# Side-chain replacements in a minibinder against 5-formyltetrahydrofolate cyclo-ligase

The surface that the binder covers on this Lactobacillaceae 5-formyltetrahydrofolate cyclo-ligase consists mainly of an N-terminal helix, rich in basic and polar side chains, and several loops bearing phenylalanines, glycines and charged residues. The binder is a 72-residue protein with three helices.

Target sequence: MNENKKLVRKQFISRIQNLVPEDKLRQEATLVTKLTQQKAWQMAKVIAVTMSQGFELNTMSLIKAAQAASKVVVIPRTLPKRQMEFVELNSATKFEKSAFGIQEPVNGQVYLPTDIDLIIVPGVAFTPNGHRLGFGGGYYDRYLARYKGQTISLALSAQVADEEAWPHESFDIDVQQVLTCLDK

Starting binder sequence: DDDDDDDEYIEMMEEMLEIFDEQKAKLREKYKDDPELFEAAVEYLRKFFAGLFLRNVGRRFIKKFQKLLEAR

Predicted starting complex, target first:
Amino acid sequence: MNENKKLVRKQFISRIQNLVPEDKLRQEATLVTKLTQQKAWQMAKVIAVTMSQGFELNTMSLIKAAQAASKVVVIPRTLPKRQMEFVELNSATKFEKSAFGIQEPVNGQVYLPTDIDLIIVPGVAFTPNGHRLGFGGGYYDRYLARYKGQTISLALSAQVADEEAWPHESFDIDVQQVLTCLDK
Amino acid sequence: DDDDDDDEYIEMMEEMLEIFDEQKAKLREKYKDDPELFEAAVEYLRKFFAGLFLRNVGRRFIKKFQKLLEAR
């Protein structure tokens, strides 16, 4: 584990927690609007996205926008050996019970990497050039290594970092585009 | 799973719990005059870390992590 990355994660989690709720809501609405204007979104028939928890960027309106546009939404399910798969989210989807509302599907059709047109990639922090900081588990890095489609991350102001904020490892997979609330 | 993987999972869990404790302490100070709001904020923080754990550490230790969050 990299000590510099540990310090940066701590700093950015504090920034996320301290983001004023009204500002977070405004930024989330702006980011969803910007996302729906992207060609990658407009062309996508199958979109992968997480079901957000707590202080994370709230993905519910994004999911609803995709469904309203008749796109298939797929959500992640973790597998052994730091693998993951994406499972269709629909009205028949069942979830494991959990103490904190963790929502991994227990049923549904699995979509292969070649079936997914766009992945909305989560993270703790992002640089404008596409570097992404997670918590070192490598689930998305492993998945993205074998994924050929489009990747976009949505970054709250609290999640935007300078390009040199943490060291970039050879196994860290960049996202193709990071959307922010900055006008420029 | 590999025994080396278990050590990595434990380290990630310990890192997350350290950050959780630090953030909870900040919430306690922020909401020292409003115990209901403090408890709601801590529960929201627990949900945040549970999701973070699942996405980054996975399912293997999720029940242990959840119990540790509940105890905090």
């Amino acid at each position: 584990m990299n000590e510099n990355k540990k310090l940066v994660r701590k700093q950015f989690i504090s920034r996320i927690q301290n983001l004023v709720p009204e500002d977070k809501l405004r930024q989330e609405a702006t980011l969803v609007t910007k996302l729906t204007q992207q060609k990658a979104w407009q062309m996508a028939k199958v979109i992968a996205v997480t079901m957000s928890q707590g202080f994370e960027l709230n993905t519910m309106s994004l999911i609803k926008a995709a469904q309203a546009a008749s796109k298939v939404v797929v959500i992640p399910r973790t597998l052994p050996k730091r693998q993951m798969e994406f499972v269709e989210l629909n009205s028949a989807t069942k979830f494991e019970k959990s103490a904190f509302g963790i929502q991994e599907p227990v049923n549904g059709q699995v979509y292969l990497p070649t079936d997914i047109d766009l992945i909305i990639v989560p993270g703790v922090a992002f640089t404008p050039n596409g570097h992404r900081l997670g918590f070192g588990g490598g689930y998305y890095d492993r998945y993205l290594a074998r994924y050929k489609g489009q990747t976009i991350s949505l970054a709250l102001s609290a999640q935007v970092a300078d390009e040199e904020a943490w060291p970039h490892e050879s196994f860290d997979i960049d996202v193709q585009q990071v959307l922010t609330c900055l006008d420029k | 799973d590999d025994d080396d993987d278990d050590d990595e999972y434990i380290e990630m869990m310990e890192e997350m719990l350290e950050i959780f404790d630090e953030q909870k302490a900040k919430l306690r100070e922020k909401y020292k005059d409003d115990p209901e709001l403090f408890e709601a904020a801590v529960e929201y923080l627990r949900k945040f870390f549970a999701g973070l754990f699942l996405r980054n550490v996975g399912r293997r230790f999720i029940k242990k992590f959840q119990k540790l969050l509940e105890a905090r």

All structures and binding changes are computed rather than measured, and reflect how a structure prediction model rates each variant's interface.

## Step 1: E22D and R59L

Applied to the starting design, E22D and R59L are predicted to weaken binding. In the binder's first helix, the shorter Asp22 still touches target Lys10 but loses the salt bridge to it. In the loop after the second helix, Leu59 cannot reproduce the salt bridges from Arg59 to target Glu96 and Glu104. Lost charge pairing is the likely cost, and the starting design remains the running best.

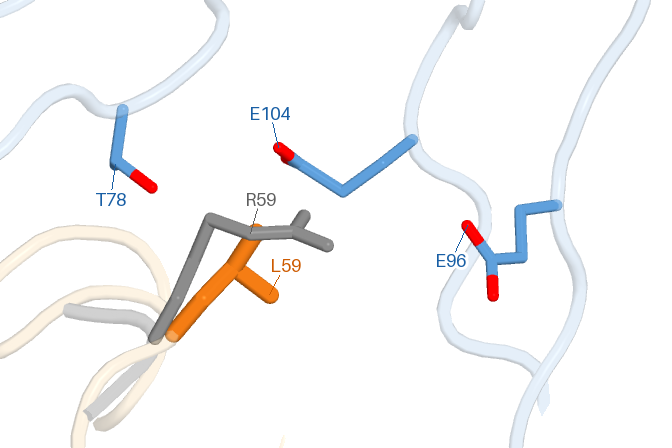
R59L beside target Thr78, Glu96 and Glu104, with the old side chain in gray, the new one in orange and target residues in blue. Dashes in these pictures mark polar contacts in a single prediction; the text follows the consensus of the predictions, so the two can differ.

## Step 2: E22Q and R55F

The replacements E22Q and R55F are predicted to weaken binding greatly. The variant cannot be placed reliably on the target, so only the old contacts offer an explanation. Binder Glu22 pairs with target Lys10, and binder Arg55, in the second helix, with target Glu56. Neutral side chains can sustain neither salt bridge, and both replacements are discarded.

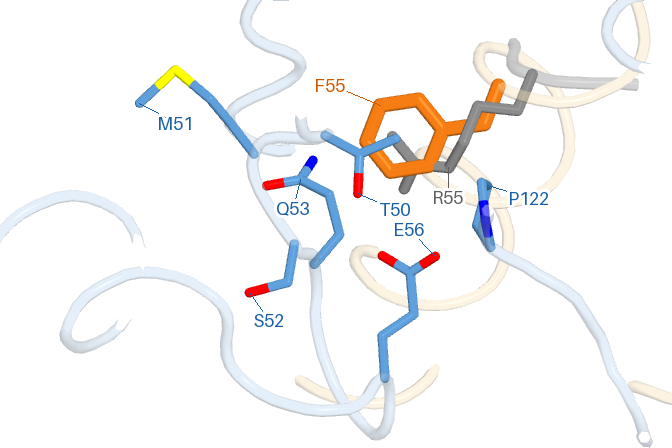
R55F, laid onto the earlier design's pose, near target Thr50, Glu56 and Pro122.

## Step 3: Y9F and E15K

Combining Y9F with E15K in the first helix sharply weakens predicted binding, and neither is kept. Again, no dependable model of the complex emerges. In the running best, binder Tyr9 rests on target Arg82, while binder Glu15 pairs with target Arg9 and lies against Lys6 and Phe135. A lysine would plausibly be repelled by this basic patch, although the missing tyrosine hydroxyl may also matter.

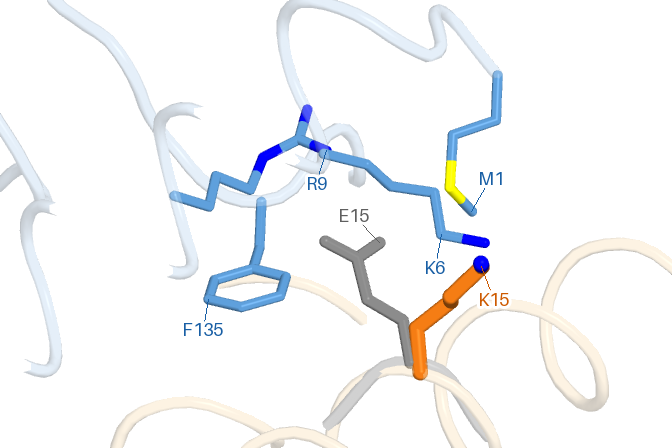
E15K, superimposed on the earlier design's pose, near target Lys6, Arg9 and Phe135.

## Step 4: M12Q and N56Q

Much weaker binding is predicted for M12Q with N56Q. In the first helix, Gln12 trades methionine's packing against target Gly137 for hydrogen bonds to the backbone of Phe135 and Gly136. In the second, Gln56 still touches target Phe135 but loses asparagine's hydrogen bond to its backbone. The new bonds apparently fail to repay these losses, and the running best stands.

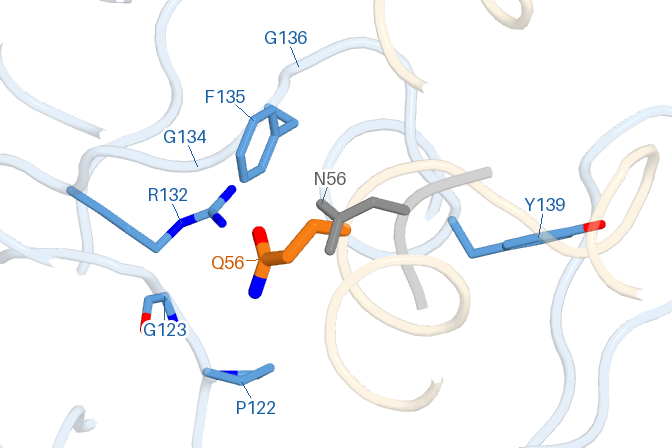
N56Q beside target Gly134, Phe135, Gly136 and Tyr139.

## Step 5: M16F and K26R

M16F and K26R, both in the first helix, are predicted to weaken binding substantially. Each position keeps its partner: Phe16 meets target Phe135, and Arg26 hydrogen-bonds to target Ser14. However, binder Glu15 and Ile19 lose contact with Phe135, which suggests that the rigid new ring disturbs the packing around it. The pair is set aside.

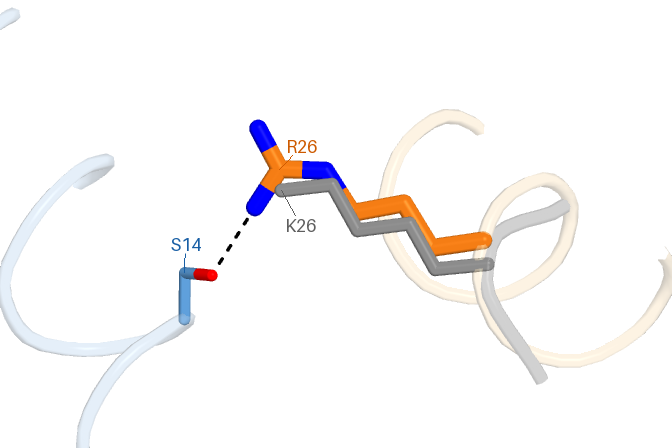
K26R beside target Ser14.

## Step 6: Q23E and Y44Q

Together, Q23E and Y44Q are predicted to strengthen binding. In the first helix, Glu23 preserves the hydrogen bond to target Gln17 and adds one to Ser14, while binder Glu18 gains a salt bridge to target Lys6. In the second, Gln44 only grazes target Gly54 and Phe55, giving up the tyrosine's packing and its hydrogen bond to the Gly54 backbone. A carboxylate may suit the basic target helix, but neither replacement is tested alone. Both enter the running best.

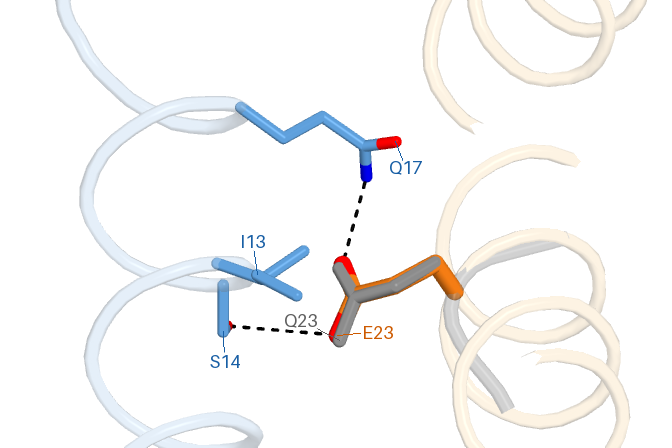
Q23E beside target Ile13, Ser14 and Gln17.

## Step 7: E18A and I19L

With E18A and I19L in the first helix, predicted binding is essentially unchanged. Ala18 forfeits salt bridges to target Lys6 and Lys10, and Leu19 leaves target Ile13 while staying against Lys10 and Phe135. A new salt bridge from binder Glu11 to target Lys6 may compensate. The replacements are not carried forward.

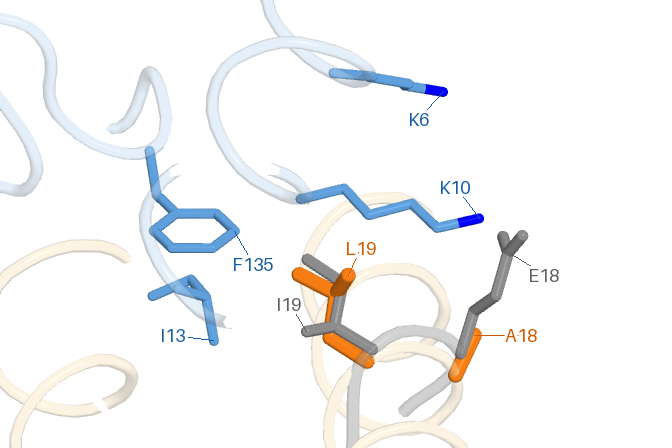
I19L and E18A beside target Lys6, Lys10, Ile13 and Phe135.

## Step 8: D2G and G58A

The loop replacements D2G and G58A weaken predicted binding and are dropped. Removing binder Asp2 removes a salt bridge to target Lys81. Ala58, like the glycine, hardly engages the target, but its neighbour Val57 loses a backbone hydrogen bond to target Tyr139. Glycine may permit a backbone shape that helps seat the end of the second helix.

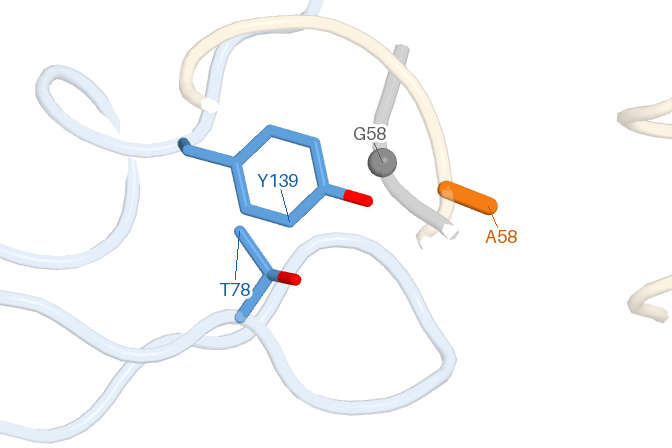
G58A near target Thr78 and Tyr139.

## Step 9: L45Q and F48P

Placing L45Q and F48P in the second helix is predicted to weaken binding severely. Binder Leu45 and Phe48 both lie against target Phe55, with Phe48 also reaching target Ile13 and Glu56. Gln45 merely brushes target Gln17, and Pro48 meets only Gly54. Binder Glu15, Met16 and Ile19 also part from target Phe135, so proline may distort the fold, adding to the loss of hydrophobic surface. The running best is retained.

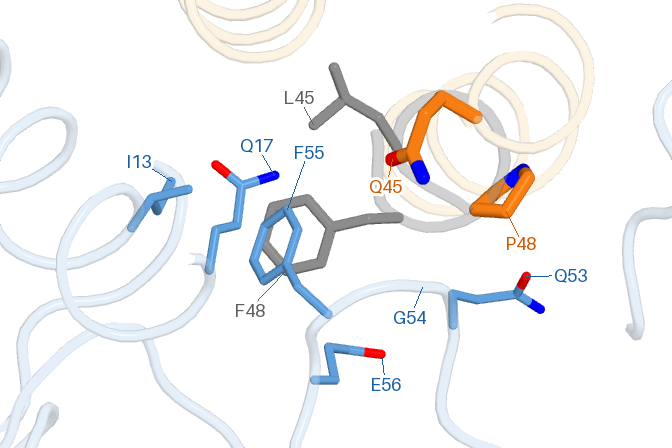
F48P and L45Q near target Ile13, Gln17, Gly54, Phe55 and Glu56.

## Step 10: E8Q and G58L

For E8Q with G58L, the prediction is far weaker binding. In the first helix, Gln8 reduces a salt bridge with target Arg82 to a hydrogen bond, although binder Asp5 takes up the charge pairing. Leu58 finds little to touch, while binder Ile19 loses its packing on target Phe135 and binder Asn56 its hydrogen bond to that residue's backbone. This again suggests, without isolating it, a preference for glycine at position 58. Neither change is adopted.

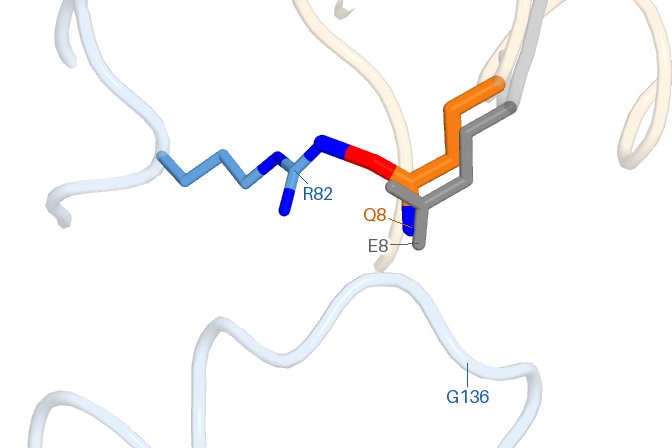
E8Q near target Arg82 and Gly136.

## Step 11: E8A and R55Q

E8A and R55Q are predicted to weaken binding. Binder Ala8 scarcely reaches target Arg82, the glutamate's salt-bridge partner. Binder Gln55 shifts from target Thr50 to Pro122 and holds target Glu56 by a hydrogen bond in place of a salt bridge. That remaining bond may explain why the loss is milder than with Phe55 in the binder, although the accompanying replacements differ. The running best stays as it is.

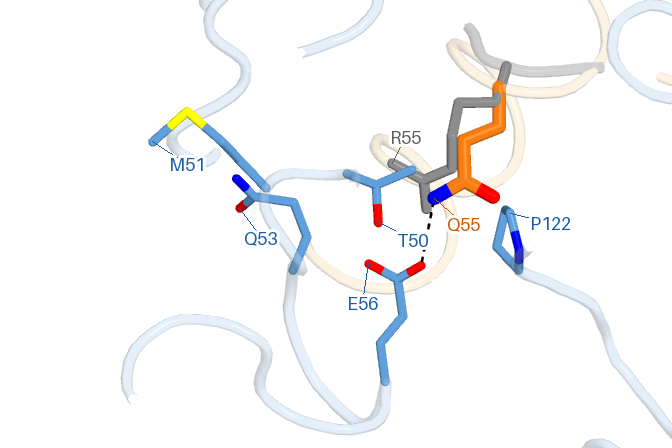
R55Q beside target Thr50, Glu56 and Pro122.

## Step 12: F48S and F49L

Introducing F48S and F49L into the second helix weakens modelled binding. Both binder phenylalanines rest against target Ile13, and neither successor does. Ser48 touches target Gly54 and Phe55 and hydrogen-bonds to the latter's backbone, but this seems a poor exchange for aromatic bulk over a hydrophobic patch. The phenylalanines are kept.

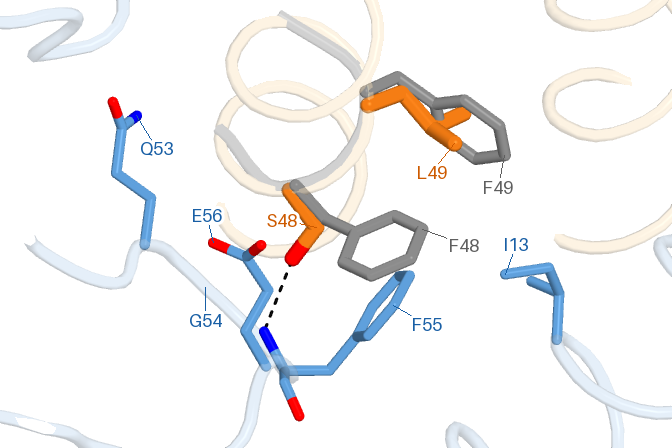
F48S and F49L near target Ile13, Gly54, Phe55 and Glu56.

## Step 13: E43M and N56E

The second-helix replacements E43M and N56E are predicted to strengthen binding. Binder Met43 settles against target Phe100, a ring that the glutamate only skims. Binder Glu56 keeps the hydrogen bond to the backbone of target Phe135, adds one to that of Gly137 and contacts Gly134.

Glycine-rich loops often cradle anions with their backbone NH groups, which could explain why glutamate fares better here than the similarly sized glutamine. The contributions of the two replacements cannot be separated, and both join the running best.

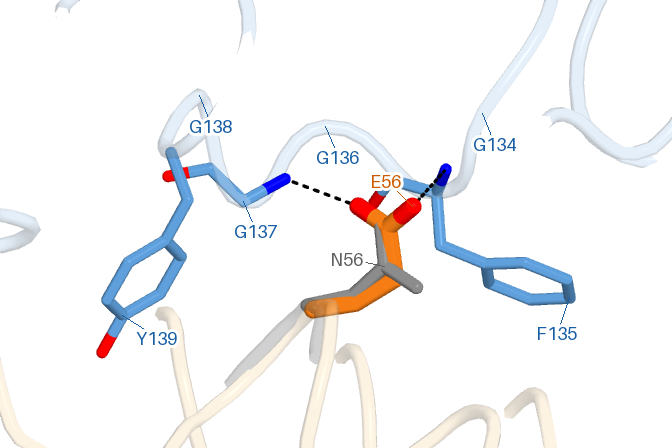
N56E beside the target segment from Gly134 to Tyr139.

## Step 14: E15V and L52H

When E15V is paired with L52H, predicted binding weakens greatly. Binder Val15 loses the salt bridge to target Arg9 and the contact with Phe135. In the second helix, His52 keeps leucine's contact with Phe135 and hydrogen-bonds to target Glu56, yet binder Ile19 separates from target Ile13 and Phe135. Either the lost charge or a polar ring within a hydrophobic cluster could be responsible. Both are rejected.

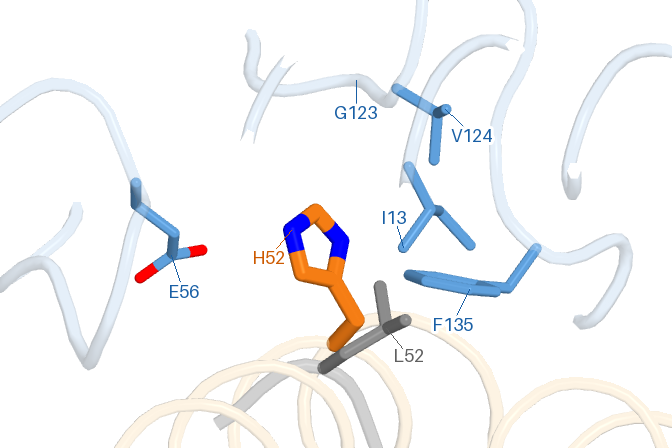
L52H among target Ile13, Glu56, Val124 and Phe135.

## Step 15: D2N and L54F

D2N and L54F lead to weaker predicted binding and are not retained. In the running best, binder Asp2 only brushes target Lys81, so Asn2 has little to lose. In the second helix, Phe54 extends leucine's contact with target Glu104 to Thr78 and Ile102. Elsewhere, binder Leu52 leaves target Phe135 and binder Glu23 loses its hydrogen bond to target Ser14, perhaps because the larger ring shifts the binder.

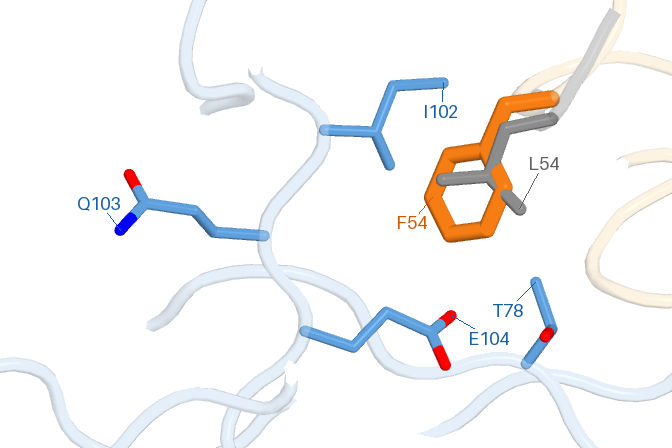
L54F beside target Thr78, Ile102 and Glu104.

## The design with Q23E, E43M, Y44Q and N56E

The best design overall comes from step 13 and includes the replacements of step 6. It is predicted to bind much more strongly than the starting design, and its interface is modelled with confidence.

Final binder sequence: DDDDDDDEYIEMMEEMLEIFDEEKAKLREKYKDDPELFEAAVMQLRKFFAGLFLREVGRRFIKKFQKLLEAR

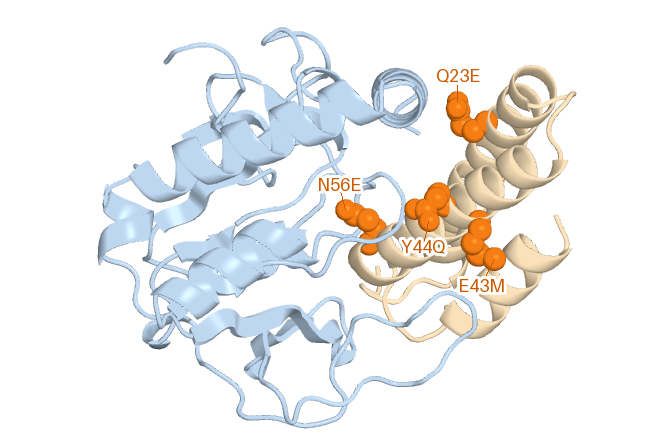
The final complex, with the target in pale blue, the binder in pale orange and the side chains changed by Q23E, E43M, Y44Q and N56E as orange spheres.

## What the target asks of a binder

Because the replacements come in pairs, preferences at single positions are inferences. Along the target's basic helix, the predictions favor glutamates at binder positions 15, 22 and 23, while Glu18 appears dispensable. They also favor complementary charges elsewhere: binder Glu8 against target Arg82, binder Arg55 against target Glu56, and binder Arg59 against target Glu96 and Glu104. Near the target's glycine-rich loop, the preferred binder has glutamate at 56 and glycine at 58.

Nonpolar side chains carry much of the rest. Binder Met16, Ile19 and Leu52 surround target Phe135, binder Leu45, Phe48 and Phe49 cover the patch formed by target Phe55 and Ile13, and binder Met43 meets target Phe100. The predictions argue against neutralizing or reversing the main paired charges, placing proline in the second helix, shrinking the aromatic pair, or adding rings at 16, 52 and 54. In these models, a new local contact seldom pays when it loosens the packing around target Phe135.